# Fitting an antibody to a clostridial four-helix bundle protein

Target, a four-helix bundle protein from Clostridia: MKPSPLRDKSASFAKSIILATRAMRENHIESALTNQLLRCGTSVGANIHEAQFAQGGRDFVAKLDISLKECNECEYWLNLLKETDSIAESDYKDLMNQCTELRRMLLSSINTMKSKDSQ

Starting antibody, heavy and light variable domains: VH: QVQLKESGPGLVAPSQSLSITCTVSGFSLTDYFVHWVRQPPGKGLEWLGVISASGSPFYNSALMSRLSINRDNSKSQVFLKLNSLQTDDTAIYYCARESEPQLAGLAYWGQGTLVTVSA VL: DIQMTQSPASLSASVGETVTITCRASENIYNELAWYQHKQGKSPQLLVYNANNLAEGVPSRFSGSGSGTQFSLKINSLQPEDFGSYYCQHLGSGESTFGGGTKLEIK

In silico complex, binder last:
Amino acid sequence: MKPSPLRDKSASFAKSIILATRAMRENHIESALTNQLLRCGTSVGANIHEAQFAQGGRDFVAKLDISLKECNECEYWLNLLKETDSIAESDYKDLMNQCTELRRMLLSSINTMKSKDSQ
Amino acid sequence: QVQLKESGPGLVAPSQSLSITCTVSGFSLTDYFVHWVRQPPGKGLEWLGVISASGSPFYNSALMSRLSINRDNSKSQVFLKLNSLQTDDTAIYYCARESEPQLAGLAYWGQGTLVTVSA
Amino acid sequence: DIQMTQSPASLSASVGETVTITCRASENIYNELAWYQHKQGKSPQLLVYNANNLAEGVPSRFSGSGSGTQFSLKINSLQPEDFGSYYCQHLGSGESTFGGGTKLEIK
């Protein structure tokens, strides 16, 4: 099986998101809020997974762009949940670190593909 | 109190390998990204690489064939290794920690260690 | 990889003047840019994170601005301690890049 750090790390992120949102719901945090984080957090990996089946470089970049936008949305929700004391500090730090790593990896992959297209 | 301190060999011969240790205190390596930066004499700052909170290294593409970054979390140490040294690898070497997760900035720096590559 | 073009390379100014240093990124880097002061014999010091946020303990005469590909550091009413070198840095694409630096000297 071919190594895929983006796939492996986004799967770990999705798992961490699922566990953290379950913990928030057990602490009576509104499901409307926890569902927002759950959706964007798991969509990062879903779009990276779809990129493996892309039909060419532009389709590949388009799928990674979607994952990147989902990372940015995750950051928004994570900060809001921290500011309202809705997420444990350790979960916030862990999820934000994972999100940051994925966002930077996605940006690197996208910029590499765009650089090839412009030259 | 967040502190980083570099320890290196001082003088190294060309073609050999450089090993520098960054010892940290006041934070866990599993919570923050740690970067390596150098400054050759009379030149600007050059980014070498980073190790993420998850332990994944990323490198300056111009140096990646010679460079490795590892860590030992139990010793609070990050290691830089640079192989096949040339005289233009002479520089002050720094380790630095990112601020908080997601924030783009190296808020904490070691004092730096001078490495001279000379026959 | 992303190129960071910093200008000017050197700058002479008097105490009390206002100066502006610029950085241009070869690709969109959003707000993932930091500014540093580096004095000879010292470690670099973070001035600005995420393009326009002042780091802890940095005087308010410093300010950062810009997004995307164009960024500026402005120093109002220069003080004697402000002379030294300044660098921009892009973080956030897996690989990071420093600008070439600006040496700010007293006139």

Residues are numbered sequentially along each chain. H: and L: mark the antibody's heavy and light chains; residues without a prefix belong to the target.

The site is a helical surface rich in charge. Lys93, Asn97 and Glu101 faced the heavy chain, while Arg103, Leu107 and Ser108 lay under the light chain. H:Tyr32 hydrogen-bonded to Lys93, H:Phe33 packed against Asn97 and Glu101, H:Glu98 formed a salt bridge with Arg104, and L:Glu32 formed one with Arg103.

Every structure and every binding outcome described here was computed by a prediction model; none was measured in an experiment.

Each candidate carried two mutations and was compared with the reference, the best design up to that point.

## 1. H:Y32Q with H:S54K

In the first two heavy-chain loops, H:Tyr32 hydrogen-bonded to Lys93, and H:Ser54 did the same with Lys9 and Glu101. The candidate put glutamine at 32 and lysine at 54.

Predicted binding was far weaker, and the reference stayed. The model could not place the antibody reliably, so there were no new contacts to read. One possible reason is that H:Lys54 brought a positive charge towards Lys9, although Glu101 could partly offset it.

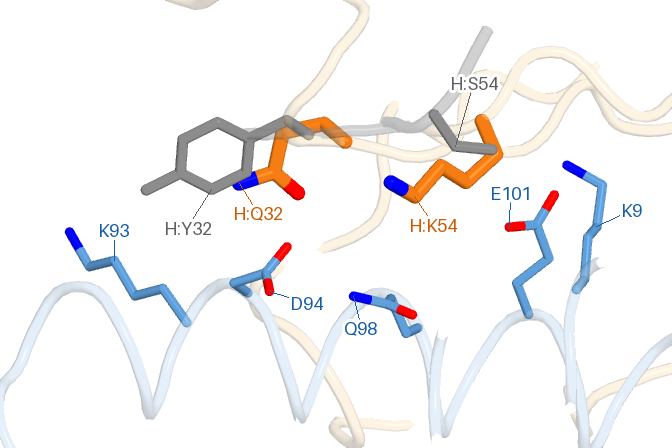
H:Y32Q and H:S54K, with old side chains in gray, new ones in orange, and target residues including Lys9, Lys93 and Glu101 in blue. The close-ups each come from a single predicted structure, whose polar contacts are dashed; a bond that most other predictions lack is treated as absent in the text.

## 2. H:Q102Y with L:G94K

H:Gln102, in the third heavy-chain loop, hydrogen-bonded to Asn79 and packed on Met96. L:Gly94, in the third light-chain loop, made only slight contact with Arg104 and Ser108. They became tyrosine and lysine.

The predicted effect was strongly negative, and the reference was kept. Again no trustworthy placement emerged. L:Lys94 would have carried a positive charge close to Arg104, a plausible source of repulsion, but the contribution of H:Tyr102 cannot be separated.

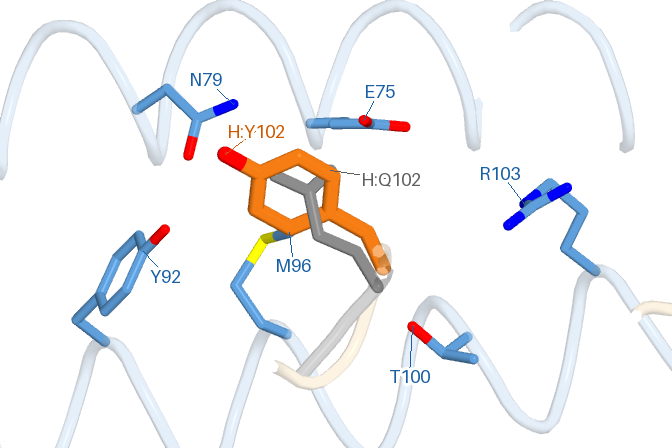
H:Q102Y near Glu75, Asn79, Tyr92 and Met96.

## 3. H:F58L with L:L91N

H:Phe58, at the edge of the second heavy-chain loop, packed on Glu101 and Met105. L:Leu91 touched Arg104 only lightly. Leucine replaced the phenylalanine, and asparagine replaced the leucine.

Computed binding went down by a large margin, so the reference was unchanged. With no dependable interface predicted, the contacts could not explain the loss or divide it between the two mutations.

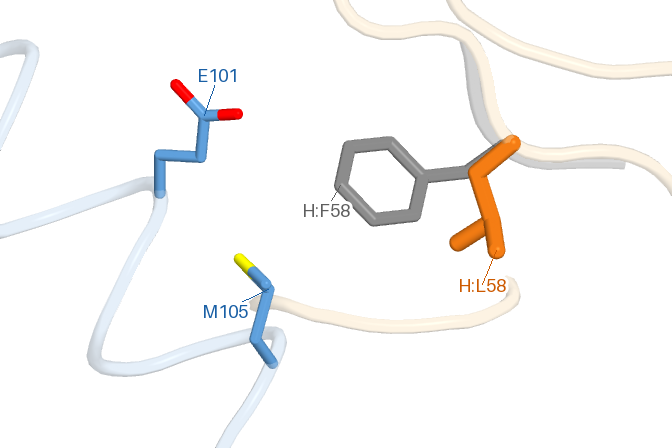
H:F58L near Glu101 and Met105, with the variant laid onto the reference pose.

## 4. H:S52D with L:E32W

H:Ser52 hydrogen-bonded to Glu101 and packed on it. L:Glu32, in the first light-chain loop, formed the salt bridge with Arg103. The candidate introduced aspartate at H:52 and tryptophan at L:32.

Predicted binding was much weaker, and the reference remained in place. The model gave no reliable arrangement. Both changes looked electrically unfavorable: H:Asp52 would have set a negative charge near Glu101, while L:Trp32 had none to offer Arg103.

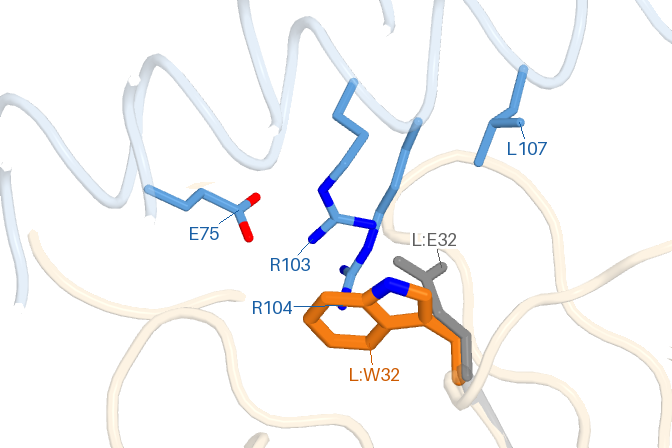
L:E32W near Glu75, Arg103, Arg104 and Leu107, with the variant laid onto the reference pose.

## 5. H:S52P with H:F58K

The same serine, with its hydrogen bond to Glu101, was now changed to proline. H:Phe58, packed on Glu101 and Met105, became lysine.

Computed binding went down plainly, though not as severely as in the earlier candidates, and the reference stood. H:Pro52 still packed on Glu101, but H:Lys58 held no lasting contact with the target. L:Glu27 gained a hydrogen bond to Asn111. The likely cost was the serine's hydrogen bond, which proline's side chain cannot make, together with the lost packing at 58.

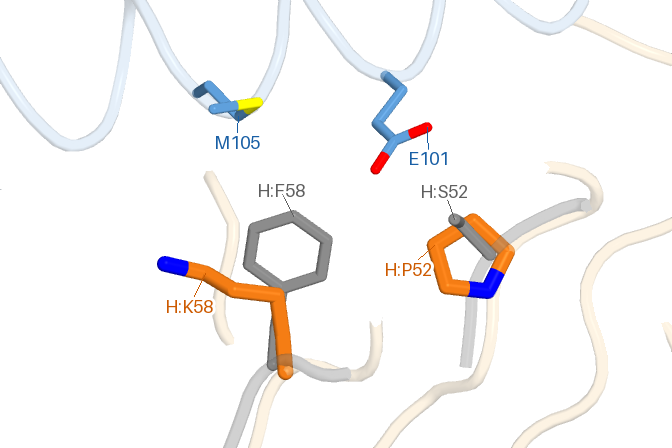
H:S52P and H:F58K near Glu101 and Met105.

## 6. H:S56L with L:S93P

H:Ser56 hydrogen-bonded to Lys9 and Glu101. L:Ser93 packed on Leu107, and its backbone hydrogen-bonded to Ser108. The mutations were to leucine and proline.

The predicted effect was strongly negative; the reference did not change. H:Leu56 packed on Glu101 and Met105. L:Pro93 packed on Arg103 and Leu107, with its backbone now bonded to Arg104. Elsewhere, H:Phe58 moved from Glu101 to Arg104, and H:Pro101 lost Asn97. Proline's rigidity may have disturbed the light-chain loop, but the pair leaves this unproven.

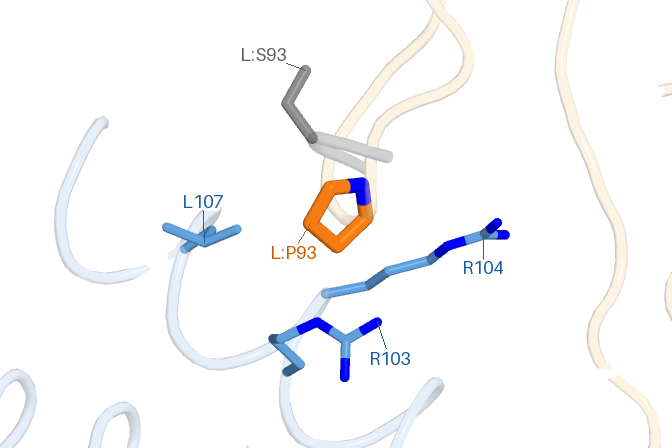
L:S93P near Arg103, Arg104 and Leu107, with the old binder laid onto the new pose.

## 7. L:E32R with L:S93P

L:S93P was tried again, this time beside L:E32R, which replaced the salt-bridge partner of Arg103 with arginine.

Predicted binding was again far weaker, and the reference was retained. No firm pose was predicted. Reversing the charge at L:32 would have set two arginines against each other, a likely contributor alongside the proline.

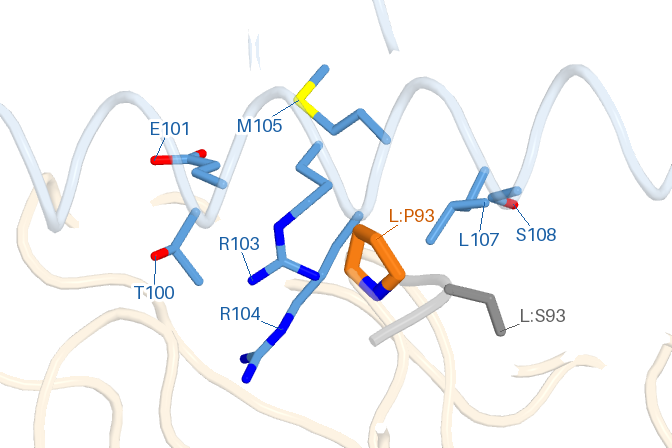
L:S93P near Arg103, Arg104, Leu107 and Ser108, with the variant laid onto the reference pose.

## 8. H:F58M with L:Y30R

H:Phe58 still packed on Glu101 and Met105. L:Tyr30, in the first light-chain loop, only grazed Leu68 and Leu107. Methionine and arginine took their places.

Predicted binding was far stronger, and this candidate became the new reference, carrying H:Met58 and L:Arg30 forward. L:Arg30 hydrogen-bonded to Asn72, formed a salt bridge with Glu75 and packed on Arg103, despite the like charge there. H:Met58 made only slight contacts. H:Glu100 gained a salt bridge with Lys93, and the backbone of L:Leu91 a hydrogen bond to Arg104, while H:Pro101 lost Asn97. The new pairing of opposite charges at Glu75 was the most visible likely reason.

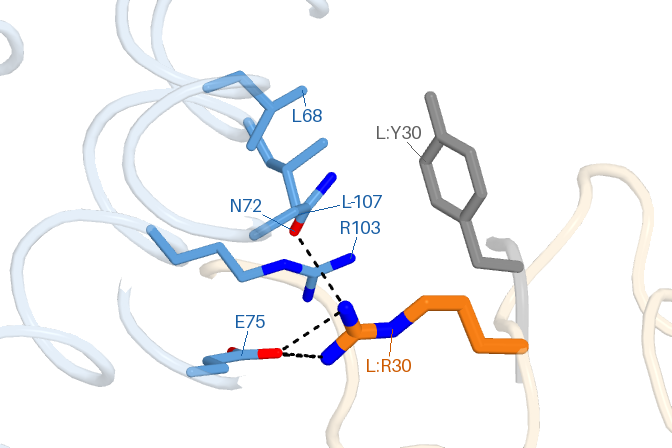
L:Y30R near Leu68, Asn72, Glu75, Arg103 and Leu107.

## 9. H:E100S with H:Q102A

In the new reference, H:Glu100 formed a salt bridge with Lys93, and H:Gln102 hydrogen-bonded to Asn79 while packing on Glu75 and Met96. Serine and alanine replaced them.

Computed binding fell sharply, and the reference held. H:Ser100 had no stable contact, and H:Ala102 only brushed Met96 and Thr100. H:Phe33 gained packing on Thr100 and Arg104, but the hydrogen bonds from H:Tyr32 to Lys93 and from L:Arg30 to Asn72 disappeared. Both new side chains were smaller and uncharged, which probably left Lys93 and Asn79 without partners.

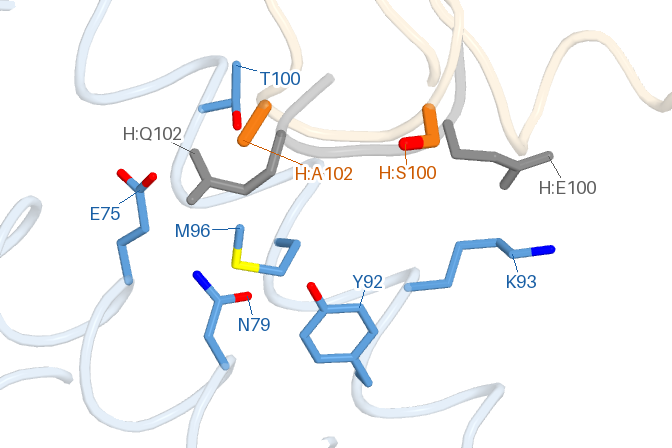
H:Q102A and H:E100S near Glu75, Asn79, Lys93 and Met96.

## 10. H:S56L with H:Q102E

H:Ser56 now hydrogen-bonded to Lys9 alone, and H:Gln102 kept its contacts with Asn79, Glu75 and Met96. The candidate carried leucine and glutamate.

Predicted binding was essentially unchanged, so the reference was not replaced. H:Leu56 packed on Glu101 and Met105, H:Glu102 hydrogen-bonded to Tyr92, and H:Phe33 gained packing on Thr100. The new contacts seem to have offset those given up.

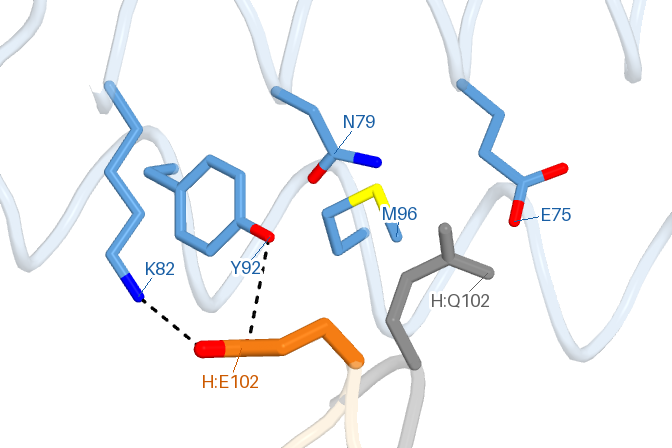
H:Q102E near Glu75, Asn79, Tyr92 and Met96.

## 11. L:R30Y with L:S93A

This candidate returned L:30, with its links to Asn72, Glu75 and Arg103, to tyrosine. It also changed L:Ser93, by then in only slight contact with Arg104 and Leu107, to alanine.

The predicted effect was strongly negative, and the reference stayed. L:Tyr30 found no settled contact, whereas L:Ala93 packed on Leu107. The salt bridge from H:Glu100 to Lys93 and the backbone hydrogen bond from L:Leu91 to Arg104 were also lost. Tyrosine's lack of a positive charge for Glu75 is the likeliest explanation.

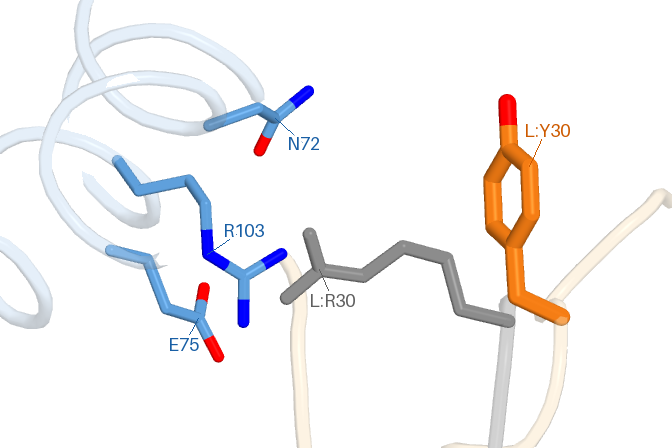
L:R30Y near Asn72, Glu75 and Arg103.

## 12. H:M58F with H:Q102E

H:Met58, which touched Arg104, Met105 and Ser108 only lightly, went back to phenylalanine. H:Q102E appeared again, replacing the glutamine that bonded to Asn79.

Predicted binding was far weaker; the reference was kept. Yet H:Phe58 packed on Glu101, Arg104 and Met105, and H:Glu102 hydrogen-bonded to both Asn79 and Tyr92. The contacts therefore do not explain the result. Since H:Q102E had been tolerated beside H:S56L, suspicion falls on H:Phe58, without proof.

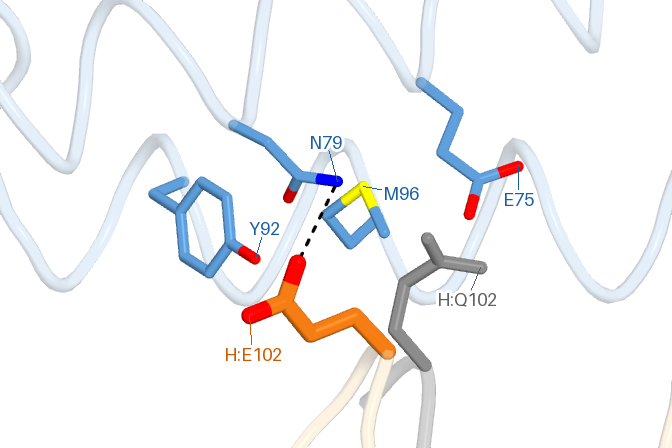
H:Q102E near Glu75, Asn79, Tyr92 and Met96.

## 13. H:S56L with L:R30Y

Here H:S56L, which gave up the hydrogen bond to Lys9, was joined by L:R30Y, which removed the arginine bound to Asn72 and Glu75.

Computed binding went down by a large margin, leaving the reference in place. H:Leu56 packed on Glu101 and Met105 as before, but L:Tyr30 again had no lasting contact, and H:Glu100 lost its salt bridge with Lys93. Because H:Leu56 had been tolerated beside H:Glu102, the missing charge at L:30 is the more probable cause.

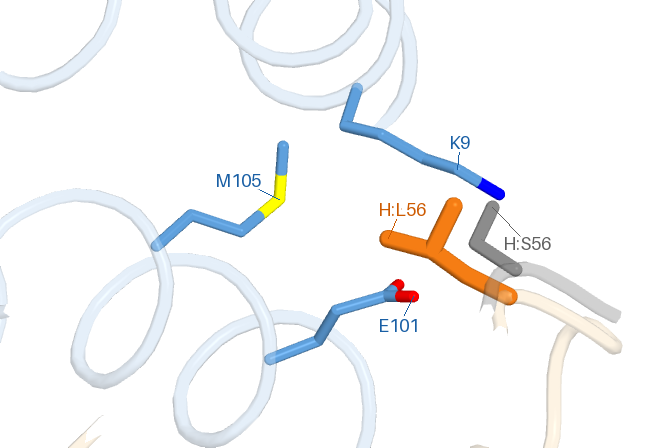
H:S56L near Lys9, Glu101 and Met105.

## 14. L:E32D with L:S93A

L:Glu32 formed its salt bridge with Arg103, and L:Ser93 lightly touched Arg104 and Leu107. Aspartate and alanine were introduced.

Predicted binding was plainly stronger, and the candidate became the new reference with L:Asp32 and L:Ala93. L:Asp32 preserved the salt bridge, and L:Ala93 packed on Leu107. H:Pro101 regained Asn97, L:Glu27 packed on Asn111, and L:Leu91 packed on Arg104. In exchange, H:Glu100 lost Lys93 and H:Gln102 lost its hydrogen bond to Asn79. A small nonpolar side chain beside Leu107 may have helped, but the two mutations were not separated.

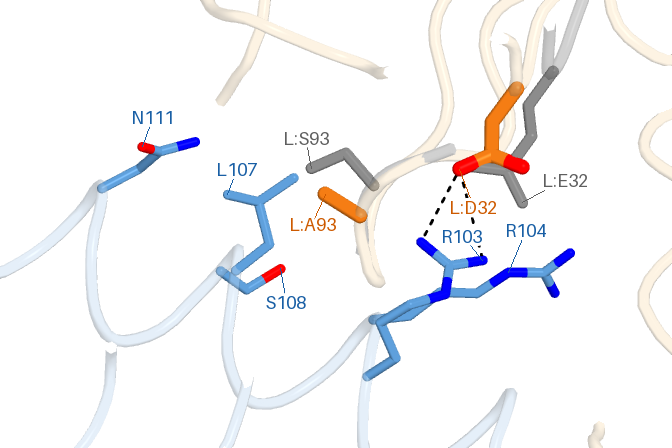
L:S93A and L:E32D near Arg103, Arg104, Leu107, Ser108 and Asn111.

## 15. H:P101K with L:D32L

H:Pro101, in the third heavy-chain loop, packed on Lys93, Met96 and Asn97. L:Asp32 held Arg103. They were changed to lysine and leucine.

The predicted effect was strongly negative, and the reference stood. The antibody shifted on the target: H:Lys101 had no steady partner, L:Leu32 packed on Leu107, and the hydrogen bonds from H:Tyr32 to Lys93 and from L:Arg30 to Asn72 were lost. Charge offers a likely reason, with a lysine introduced near Lys93 and an acid removed from Arg103.

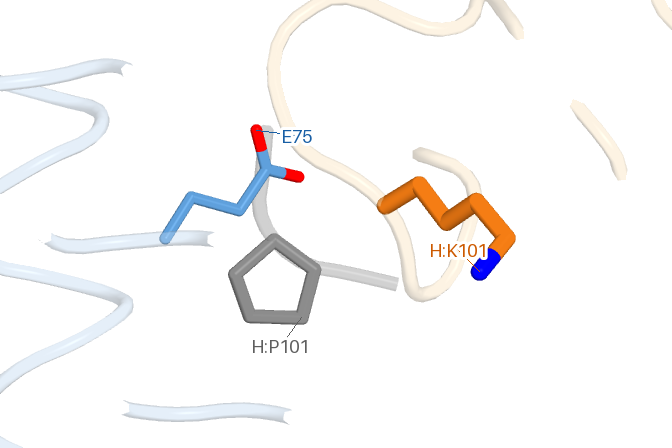
H:P101K near Glu75, with the old binder laid onto the new pose.

## 16. H:F33L with L:L91I

H:Phe33 packed on Asn97 and Glu101. L:Leu91 packed on Arg104, to which its backbone also hydrogen-bonded. The replacements were leucine and isoleucine.

Computed binding dropped heavily, and the reference was unchanged. No credible pose came back. Leucine is smaller than phenylalanine and lacks its ring, so it may have filled the space near Asn97 less well, but the role of L:Ile91 remains unknown.

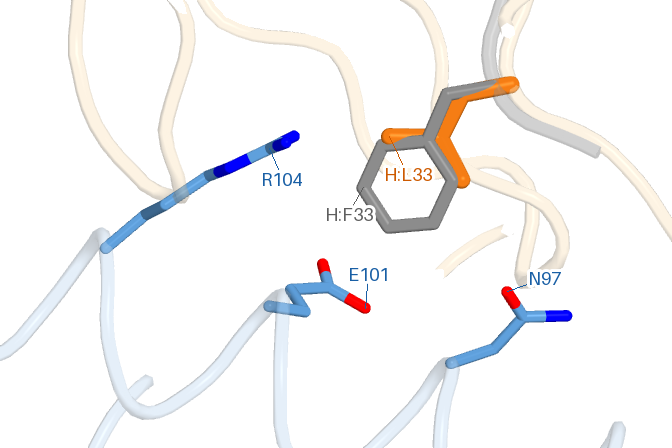
H:F33L near Asn97, Glu101 and Arg104, with the variant laid onto the reference pose.

## 17. H:P101N with L:E95T

H:Pro101, still packed on Lys93, Met96 and Asn97, became asparagine. L:Glu95, which barely reached Ser108, became threonine.

Predicted binding was far weaker, and the reference survived. Neither new residue kept a stable contact. H:Gln102 turned to Asn97 and Thr100, losing Glu75, and L:Arg30 no longer packed on Arg103. Polar asparagine probably replaced proline's nonpolar packing poorly.

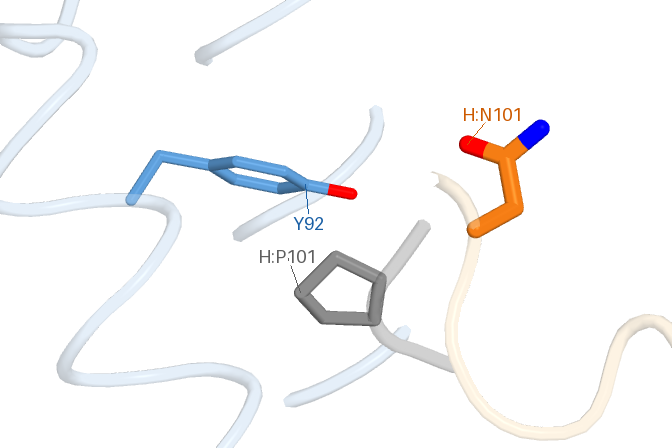
H:P101N near Tyr92, with the old binder laid onto the new pose.

## The final design

The best design was the candidate with L:E32D and L:S93A, built on H:F58M and L:Y30R. Its predicted binding was far stronger than that of the starting antibody, and its modelled interface was confident.

Final antibody, heavy and light variable domains: VH: QVQLKESGPGLVAPSQSLSITCTVSGFSLTDYFVHWVRQPPGKGLEWLGVISASGSPMYNSALMSRLSINRDNSKSQVFLKLNSLQTDDTAIYYCARESEPQLAGLAYWGQGTLVTVSA VL: DIQMTQSPASLSASVGETVTITCRASENIRNDLAWYQHKQGKSPQLLVYNANNLAEGVPSRFSGSGSGTQFSLKINSLQPEDFGSYYCQHLGAGESTFGGGTKLEIK

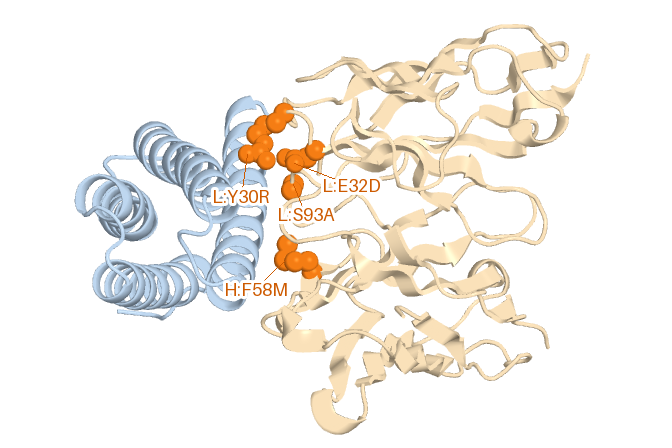
The whole final complex, with the target in pale blue, the antibody in pale orange, and side chains that differ from the start as orange spheres.

## What this target wants from a binder

The predictions favor matching charge first. L:30 wants arginine, facing Glu75 and Asn72: its arrival accompanied the largest gain, and both returns to tyrosine accompanied large losses. L:32 wants an acid for Arg103. Glutamate and aspartate both made that salt bridge, while tryptophan, arginine and leucine all appeared in much weaker candidates.

Shape matters beside these charges. H:101 favors proline against Lys93, Met96 and Asn97; lysine and asparagine both lost that packing. H:33 favors phenylalanine, although its only replacement was tested in a pair. L:93 favors a small side chain such as alanine near Leu107, and proline there is best avoided.

Some positions are less clear. Methionine at H:58 accompanied the large gain, but its slight contacts do not show why. H:56 accepted leucine, and H:102 accepted glutamate, when the two were combined. At H:52, serine's hydrogen bond to Glu101 looks worth keeping, and an added acid there is a risk. Because every candidate changed two residues, these remain predicted preferences rather than isolated effects.